# Designing a minibinder for a Bacillus HTH merR-type domain-containing protein

Target sequence: MDSYKLTKSDVIKIFNTTKETLRFYEEKGLVQPKVGKNNYRLYGNEDLQRISQIFFCKDMGFSIEEIDLVINKRNIINNMNTRI

Starting minibinder: MSRRLIKLLATLHRLARELAKDGDLSEVIRFARNFYRQHMPDYFDKDDWEEVLDILEEIVEARQ

In silico complex, binder last:
Amino acid sequence: MDSYKLTKSDVIKIFNTTKETLRFYEEKGLVQPKVGKNNYRLYGNEDLQRISQIFFCKDMGFSIEEIDLVINKRNIINNMNTRI
Amino acid sequence: MSRRLIKLLATLHRLARELAKDGDLSEVIRFARNFYRQHMPDYFDKDDWEEVLDILEEIVEARQ
């Protein structure tokens, strides 16, 4: 099962975004791609799925904090959200 | 291969953005769920995506 690798440029094109936005998400810990030679980001299958989920939420109008909850803290949301 | 994935994801996100402008976020979630059920790359975790969409649906319903 081969990993699929994308560059930062590929991601920017796919999601109609910017380098600054991706850096922000990386700094917040929402996405952690492998860093190759010359600080070159490589986005594998898991990274691409996560990024897809992040931008889907962003396009729906969710805040960075809401996105982090849905993507990284799901088990907390599931336990709390059953009452609302 | 990568061009197919790029086109697939770009199409999904473009259409989701267009649907979200109408404000019916439940419809956006239904669109994405159906889209991934039909077109998800084999190396994506389908159960993970379904869980994300379920949570988003609950949040959207709570806002209503």

All structures and binding effects described here are computed predictions rather than measurements.

## The central loop and surrounding helices

Step 1, A32S + Y43F, comes out about level with the starting design in the prediction. Binder Ser32 keeps alanine's contact with target Phe56, while Phe43 loses the packing on target Tyr4 and only brushes target Asn45. A new hydrogen bond from binder His13 to target Ser52 may offset that loss. The starting design remains the baseline, which is replaced only when a variant outperforms it.

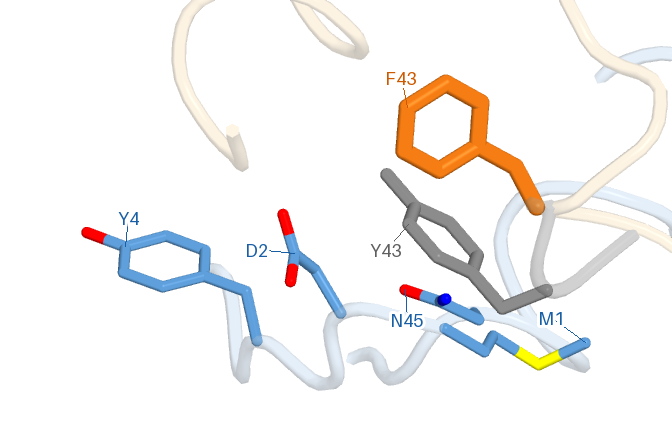
Y43F near target Tyr4 and Asn45, with the old side chain gray, the new one orange and target residues blue. In every panel, a dashed line is a polar contact in that particular model; the description keeps to bonds found in a majority of the models.

Step 2, Y36T + F44Y + E58N + I59G, underperforms badly in silico and yields no reliable bound structure. In the baseline, binder Phe44 rests against target Leu48 and Gln49, and Ile59 against target Phe62. Glycine removes the latter side chain and tends to loosen helices, making it a plausible contributor.

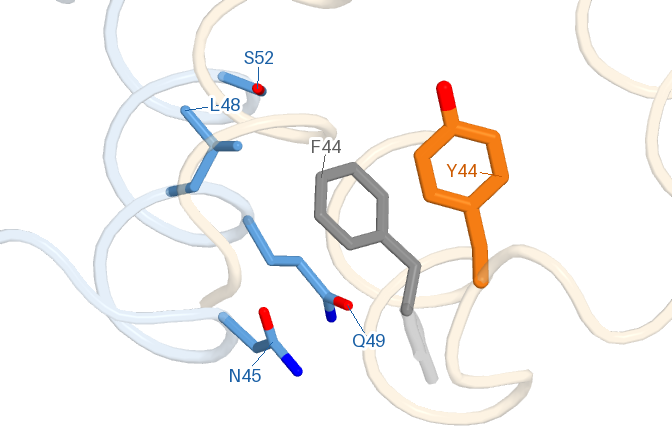
F44Y overlaid on the baseline complex, beside target Leu48 and Gln49.

Step 3, A10V + F44W + L56K, is predicted to bind far more weakly, and its placement is uncertain. Baseline Leu56 sits among target Phe56, Cys57, Phe62 and Val70. Lysine would bring a charge into this nonpolar patch, while tryptophan could crowd the space that binder Phe44 occupies.

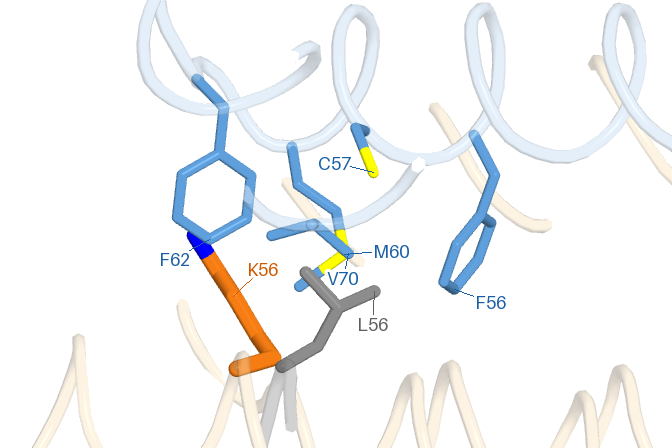
L56K overlaid on the baseline complex, among target Phe56, Cys57, Phe62 and Val70.

Step 4, I29V + D45Q + W49T, roughly ties with the baseline in silico and is not kept. Binder Trp49 spreads across target Gln49, Ser52, Gln53 and Phe56, whereas threonine only hydrogen-bonds to target Gln49. Binder Gln45 preserves the backbone bond to that same residue. Compensation may come from Val29 reaching target Phe56, and from binder His13 and Tyr36 bonding to target Ser52.

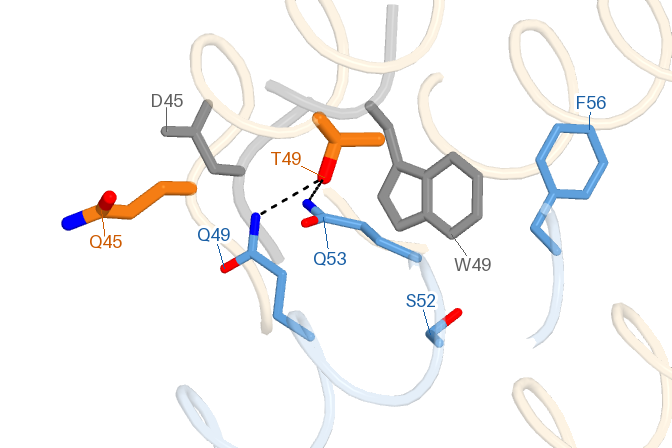
D45Q + W49T beside target Gln49, Ser52, Gln53 and Phe56.

## Helix 1 and the amino terminus

Step 5, I6V + L9F + I59D, comes out far behind in the prediction, with no dependable placement. Baseline Ile6 and Leu9 both touch target Ile14, so resizing them may spoil the fit. Aspartate would also put a negative charge where binder Ile59 meets the ring of target Phe62.

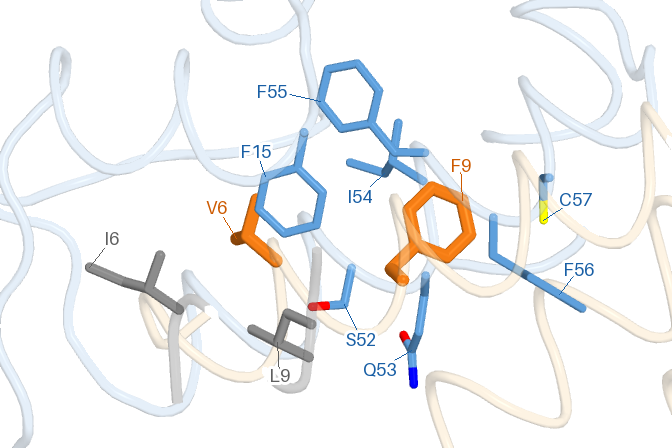
I6V + L9F overlaid on the baseline complex, with target Phe15, Ser52, Phe55 and Phe56.

With I6K + A16D + L25M + D45G, step 6 is predicted to bind much more weakly, and no trustworthy complex emerges. Baseline Ile6 meets target Ile14, Ala16 meets target Phe56, and Leu25 meets target Met60. Charges are costly to remove from water, so the lysine and aspartate are reasonable suspects.

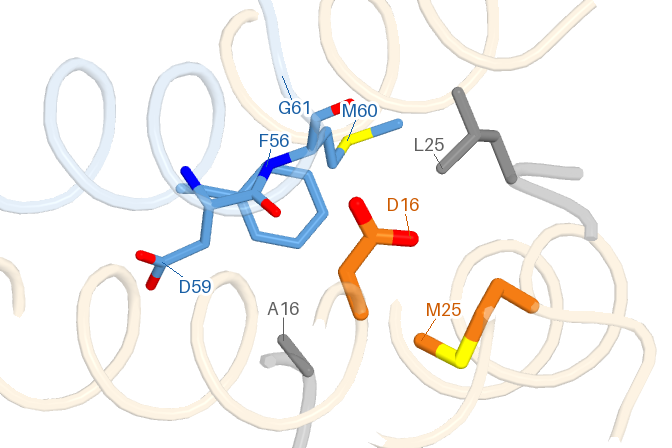
A16D + L25M overlaid on the baseline complex, near target Phe56, Asp59 and Met60.

Step 7, L9F + H13Q + R17H + R63Y, underperforms heavily in silico, leaving its binding geometry unresolved. The changes give up the salt bridges from binder Arg17 to target Asp59 and from Arg63 to target Glu66. They also remove the binder's His13 ring from among target Phe15, Phe55 and Phe56. Any of these losses could matter.

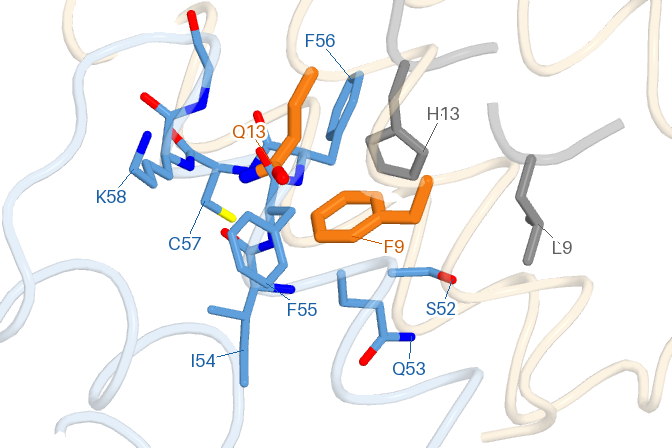
L9F + H13Q overlaid on the baseline complex, near target Ser52, Phe55 and Phe56.

Step 8, M1P + V28T, comes out ahead in the prediction and becomes the baseline. Binder Met1 has no stable partner, but the compact ring of Pro1 nestles against target Tyr4, Leu6, Gly44 and Leu48, while binder Ser2 and Leu5 give up packing on target Tyr4. On helix 2, Thr28 keeps target Phe56 but loses target Met60. The new terminal packing is an appealing explanation, although neither change is tested alone.

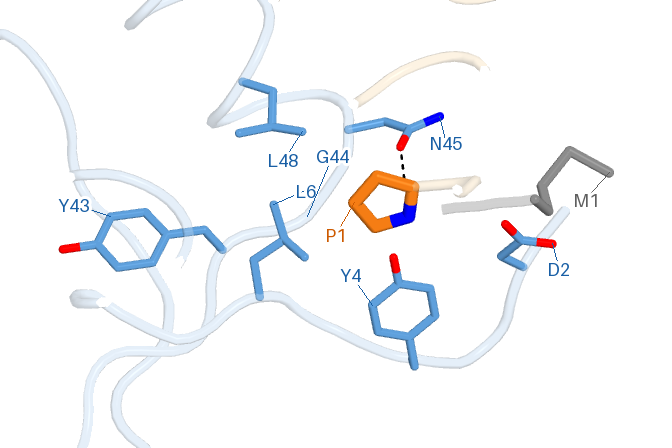
M1P near target Tyr4, Leu6, Gly44 and Leu48, with the old binder overlaid on the new complex.

## The charged contacts and helix 3

Step 9, A10L + R17T + D45S + I59L, falls far behind in the prediction and cannot be placed reliably. Baseline Arg17 pairs with target Asp59 and hydrogen-bonds to the backbone of target Phe15. Threonine lacks both its charge and its reach. Leucine at binder position 59 stays nonpolar but may fit target Phe62 differently.

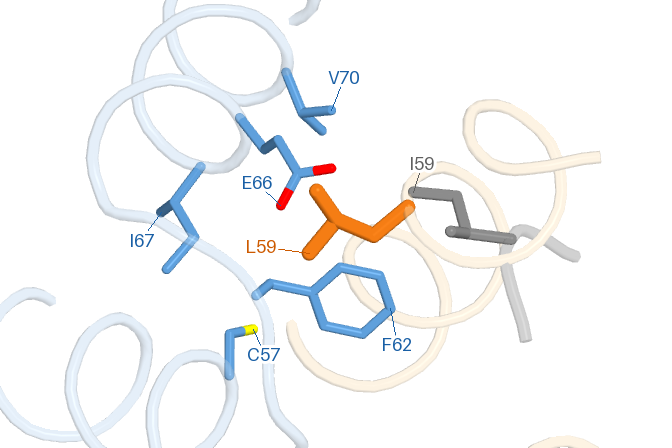
I59L beside target Phe62, Glu66 and Val70.

For step 10, D48Y + R63E, predicted binding is far weaker and the arrangement doubtful. Baseline Asp48 hydrogen-bonds to target Gln49 and Gln53 and pairs with target Arg74, in a polar site that tyrosine may crowd. Reversing the charge of binder Arg63 could turn attraction to target Glu66 into repulsion.

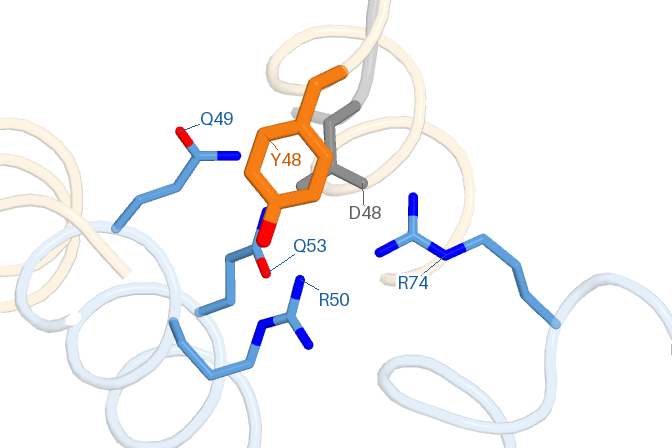
D48Y overlaid on the baseline complex, among target Gln49, Arg50, Gln53 and Arg74.

Step 11, R17K + L25I + I59V, underperforms in silico. Binder Lys17 still touches target Asp59 but loses the salt bridge and the bond to target Phe15. Binder Ile25 and Val59 retain their partners, target Met60 and Phe62, while binder Glu51 loses its hydrogen bond to target Asn78. Even conservative changes can disturb polar geometry, which may be the cost here.

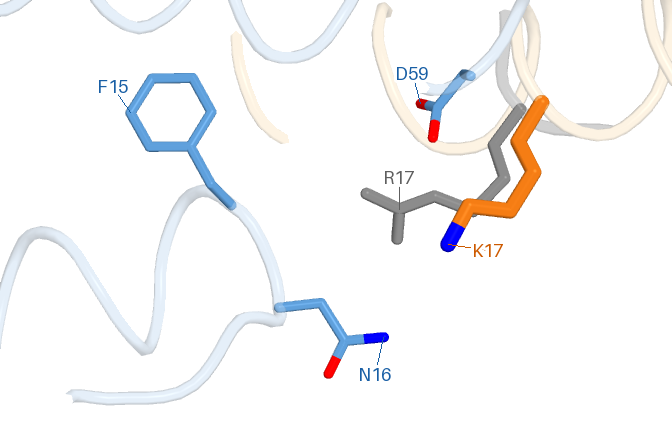
R17K beside target Phe15, Asn16 and Asp59.

Step 12, R3K + L9R + E51M + L56V, ends far behind in the prediction, without a credible bound structure. Arginine would place a charge where binder Leu9 meets target Leu48, and methionine cannot reproduce the salt bridge from Glu51 to target Arg74. Valine, a poorer helix former than leucine, may add to the penalty.

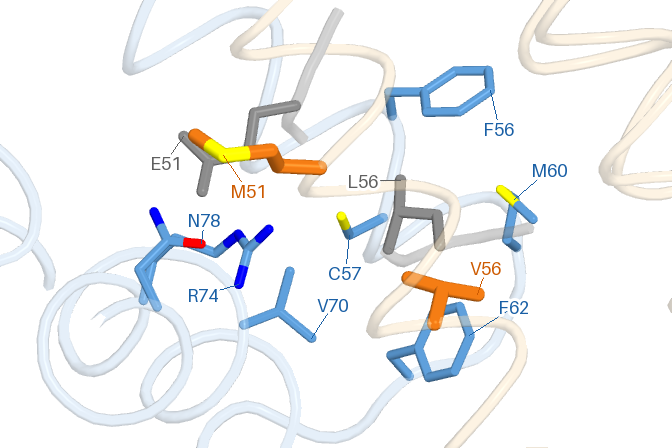
E51M + L56V with target Phe56, Phe62, Val70, Arg74 and Asn78.

Step 13, D48E + L56E, is predicted to bind much more weakly, and its position on the target is unclear. The first change keeps the charge but lengthens the side chain. The second would bury an acid near target Phe56 and Phe62. Together with step 3, this suggests that the patch disfavors either charge.

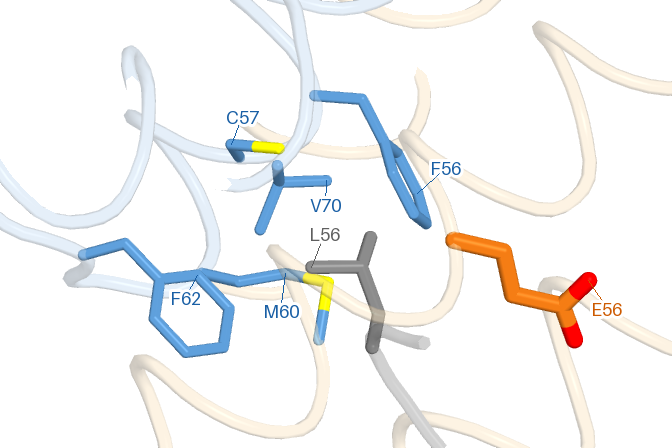
L56E overlaid on the baseline complex, among target Phe56, Cys57, Phe62 and Val70.

In step 14, P1M + L25P + D48E comes out behind in the prediction. The terminal proline's packing disappears, and binder Pro25 only grazes target Met60. Binder Glu48 keeps a hydrogen bond to target Gln49 but loses target Gln53 and Arg74. Every changed position sheds contacts, so the cost may be shared.

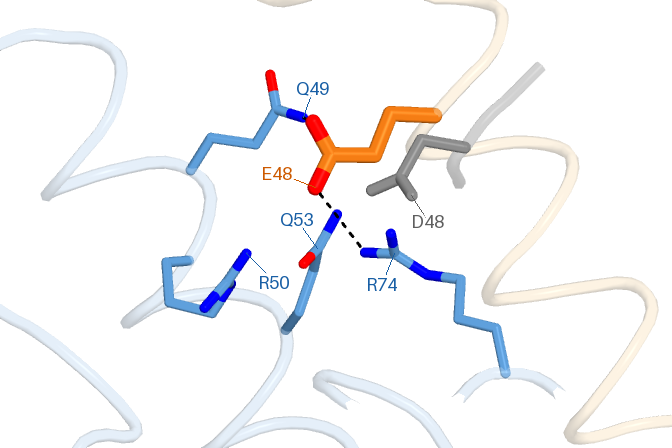
D48E among target Gln49, Arg50, Gln53 and Arg74.

Step 15, I6E + R17N + L25R + I59F, underperforms severely in silico, with no convincing docked structure. Charges replace the nonpolar side chains facing target Ile14 and Met60, and asparagine cannot form a salt bridge with target Asp59. Phenylalanine may also be too bulky beside target Phe62.

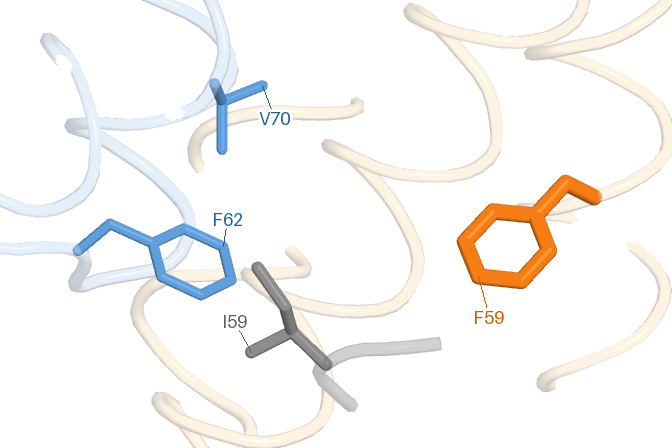
I59F overlaid on the baseline complex, beside target Phe62 and Val70.

Step 16, Y36I + D45N + L56A, is predicted to bind more tightly, and all three changes carry forward. Binder Ala56 retains only target Phe62 from leucine's patch, Asn45 loses the backbone bond to target Gln49, and position 36 has no lasting contact before or after. Elsewhere, binder Val52 gains target Gln53, Ile59 gains target Glu66, and His13 trades target Ser52 and Phe56 for a bond to the backbone of target Phe15.

The small alanine may let helix 3 settle differently, but the contacts do not clearly explain the gain. A large side chain is evidently unnecessary at binder position 56.

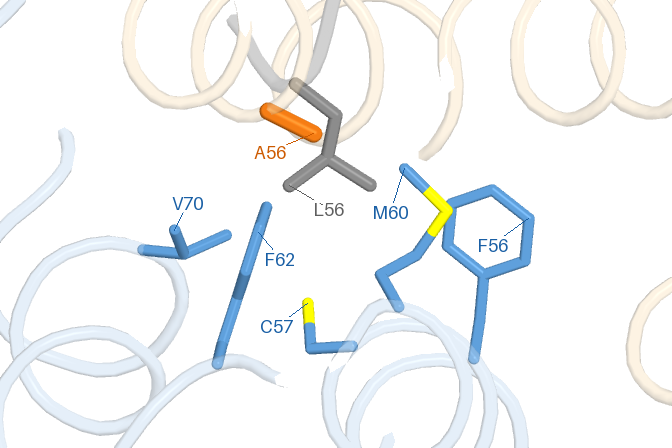
L56A among target Phe56, Cys57, Met60, Phe62 and Val70.

## The faces of helices 1 and 3

Step 17, A10K + R17K + D48N + I55L, outperforms the baseline in silico and replaces it. Binder Lys10 leans on target Ile14, which alanine scarcely reaches, probably using the nonpolar stem of its side chain. Binder Leu55 keeps target Val70 and exchanges target Arg74 and Ile77 for Lys73. Binder Asn48 still bonds to target Gln53 but gives up salt bridges with target Arg50 and Arg74.

Binder Lys17 touches target Asp59 just as arginine does in the step 16 design, where the salt bridge is already absent. R17K may therefore have less to lose than in step 11.

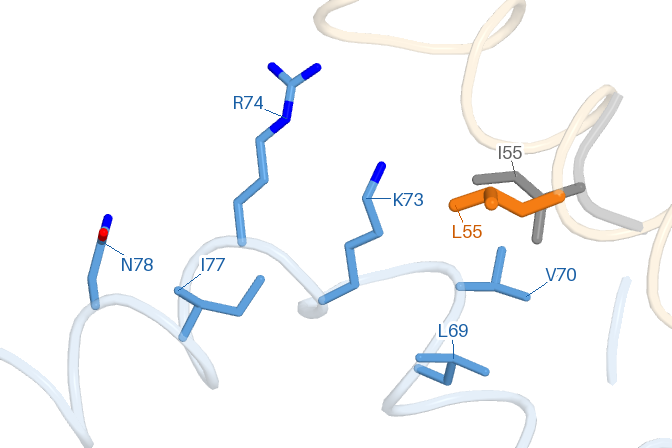
I55L near target Val70, Lys73, Arg74 and Ile77.

Step 18, L5M + L9T + E58A, comes out far behind in the prediction. Binder Met5 loses leucine's contact with target Asn45, and Thr9 touches target Phe15 instead of Leu48. The bond from binder Asn48 to target Gln53 also disappears. Since binder position 58 makes no persistent contact either way, poorer packing along helix 1 seems the likelier cause.

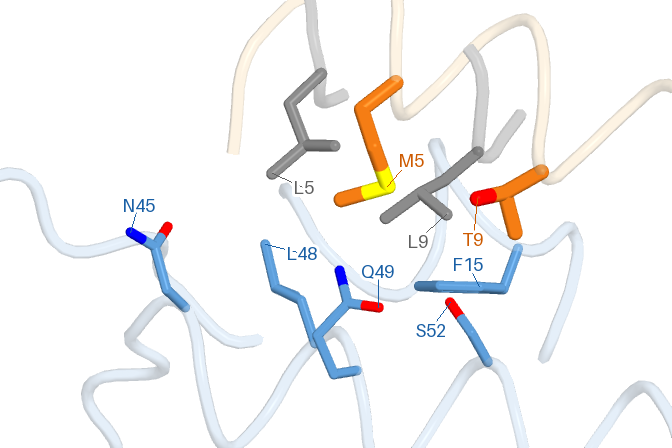
L5M + L9T near target Phe15, Asn45, Leu48 and Gln49.

## The interface as a whole

The step 17 design is the best overall, far ahead of the start in the prediction and with a confidently modelled interface. It carries M1P + A10K + R17K + V28T + Y36I + D45N + D48N + I55L + L56A.

Final sequence: PSRRLIKLLKTLHRLAKELAKDGDLSETIRFARNFIRQHMPDYFNKDNWEEVLDLAEEIVEARQ

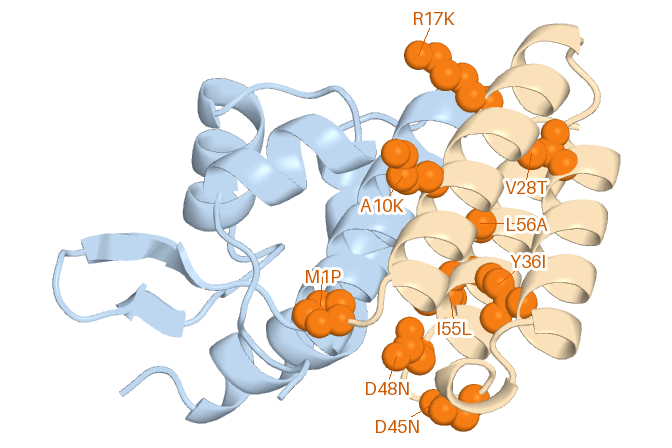
The final complex, with the target pale blue, the binder pale orange and side chains that differ from the start as orange spheres.

The predictions favor a largely nonpolar binding face with polar edges, although grouped changes make each preference an inference. At the amino end, they favor Pro1 and aliphatic Leu5, Ile6 and Leu9 against target Leu6, Ile14, Asn45 and Leu48, with the long Lys10 alongside. In the middle, binder His13 meets target Phe15 and Phe55, while binder Ala16, Leu25, Thr28, Ile29, Ala32, Trp49 and Leu53 cover target Phe56 and Met60. Against target Phe62, they favor a small, uncharged residue at binder position 56 and isoleucine at 59.

At the edges, the favored design has a long, basic residue at position 17 beside target Asp59, a short hydrogen-bonding residue at 48 for target Gln53, and Arg63 paired with target Glu66. The predictions argue against charges at binder positions 6, 9, 16, 25, 56 and 59. They also advise caution in replacing binder Leu9, Leu25, Ile59 or Arg63, since every variant that does so underperforms in silico.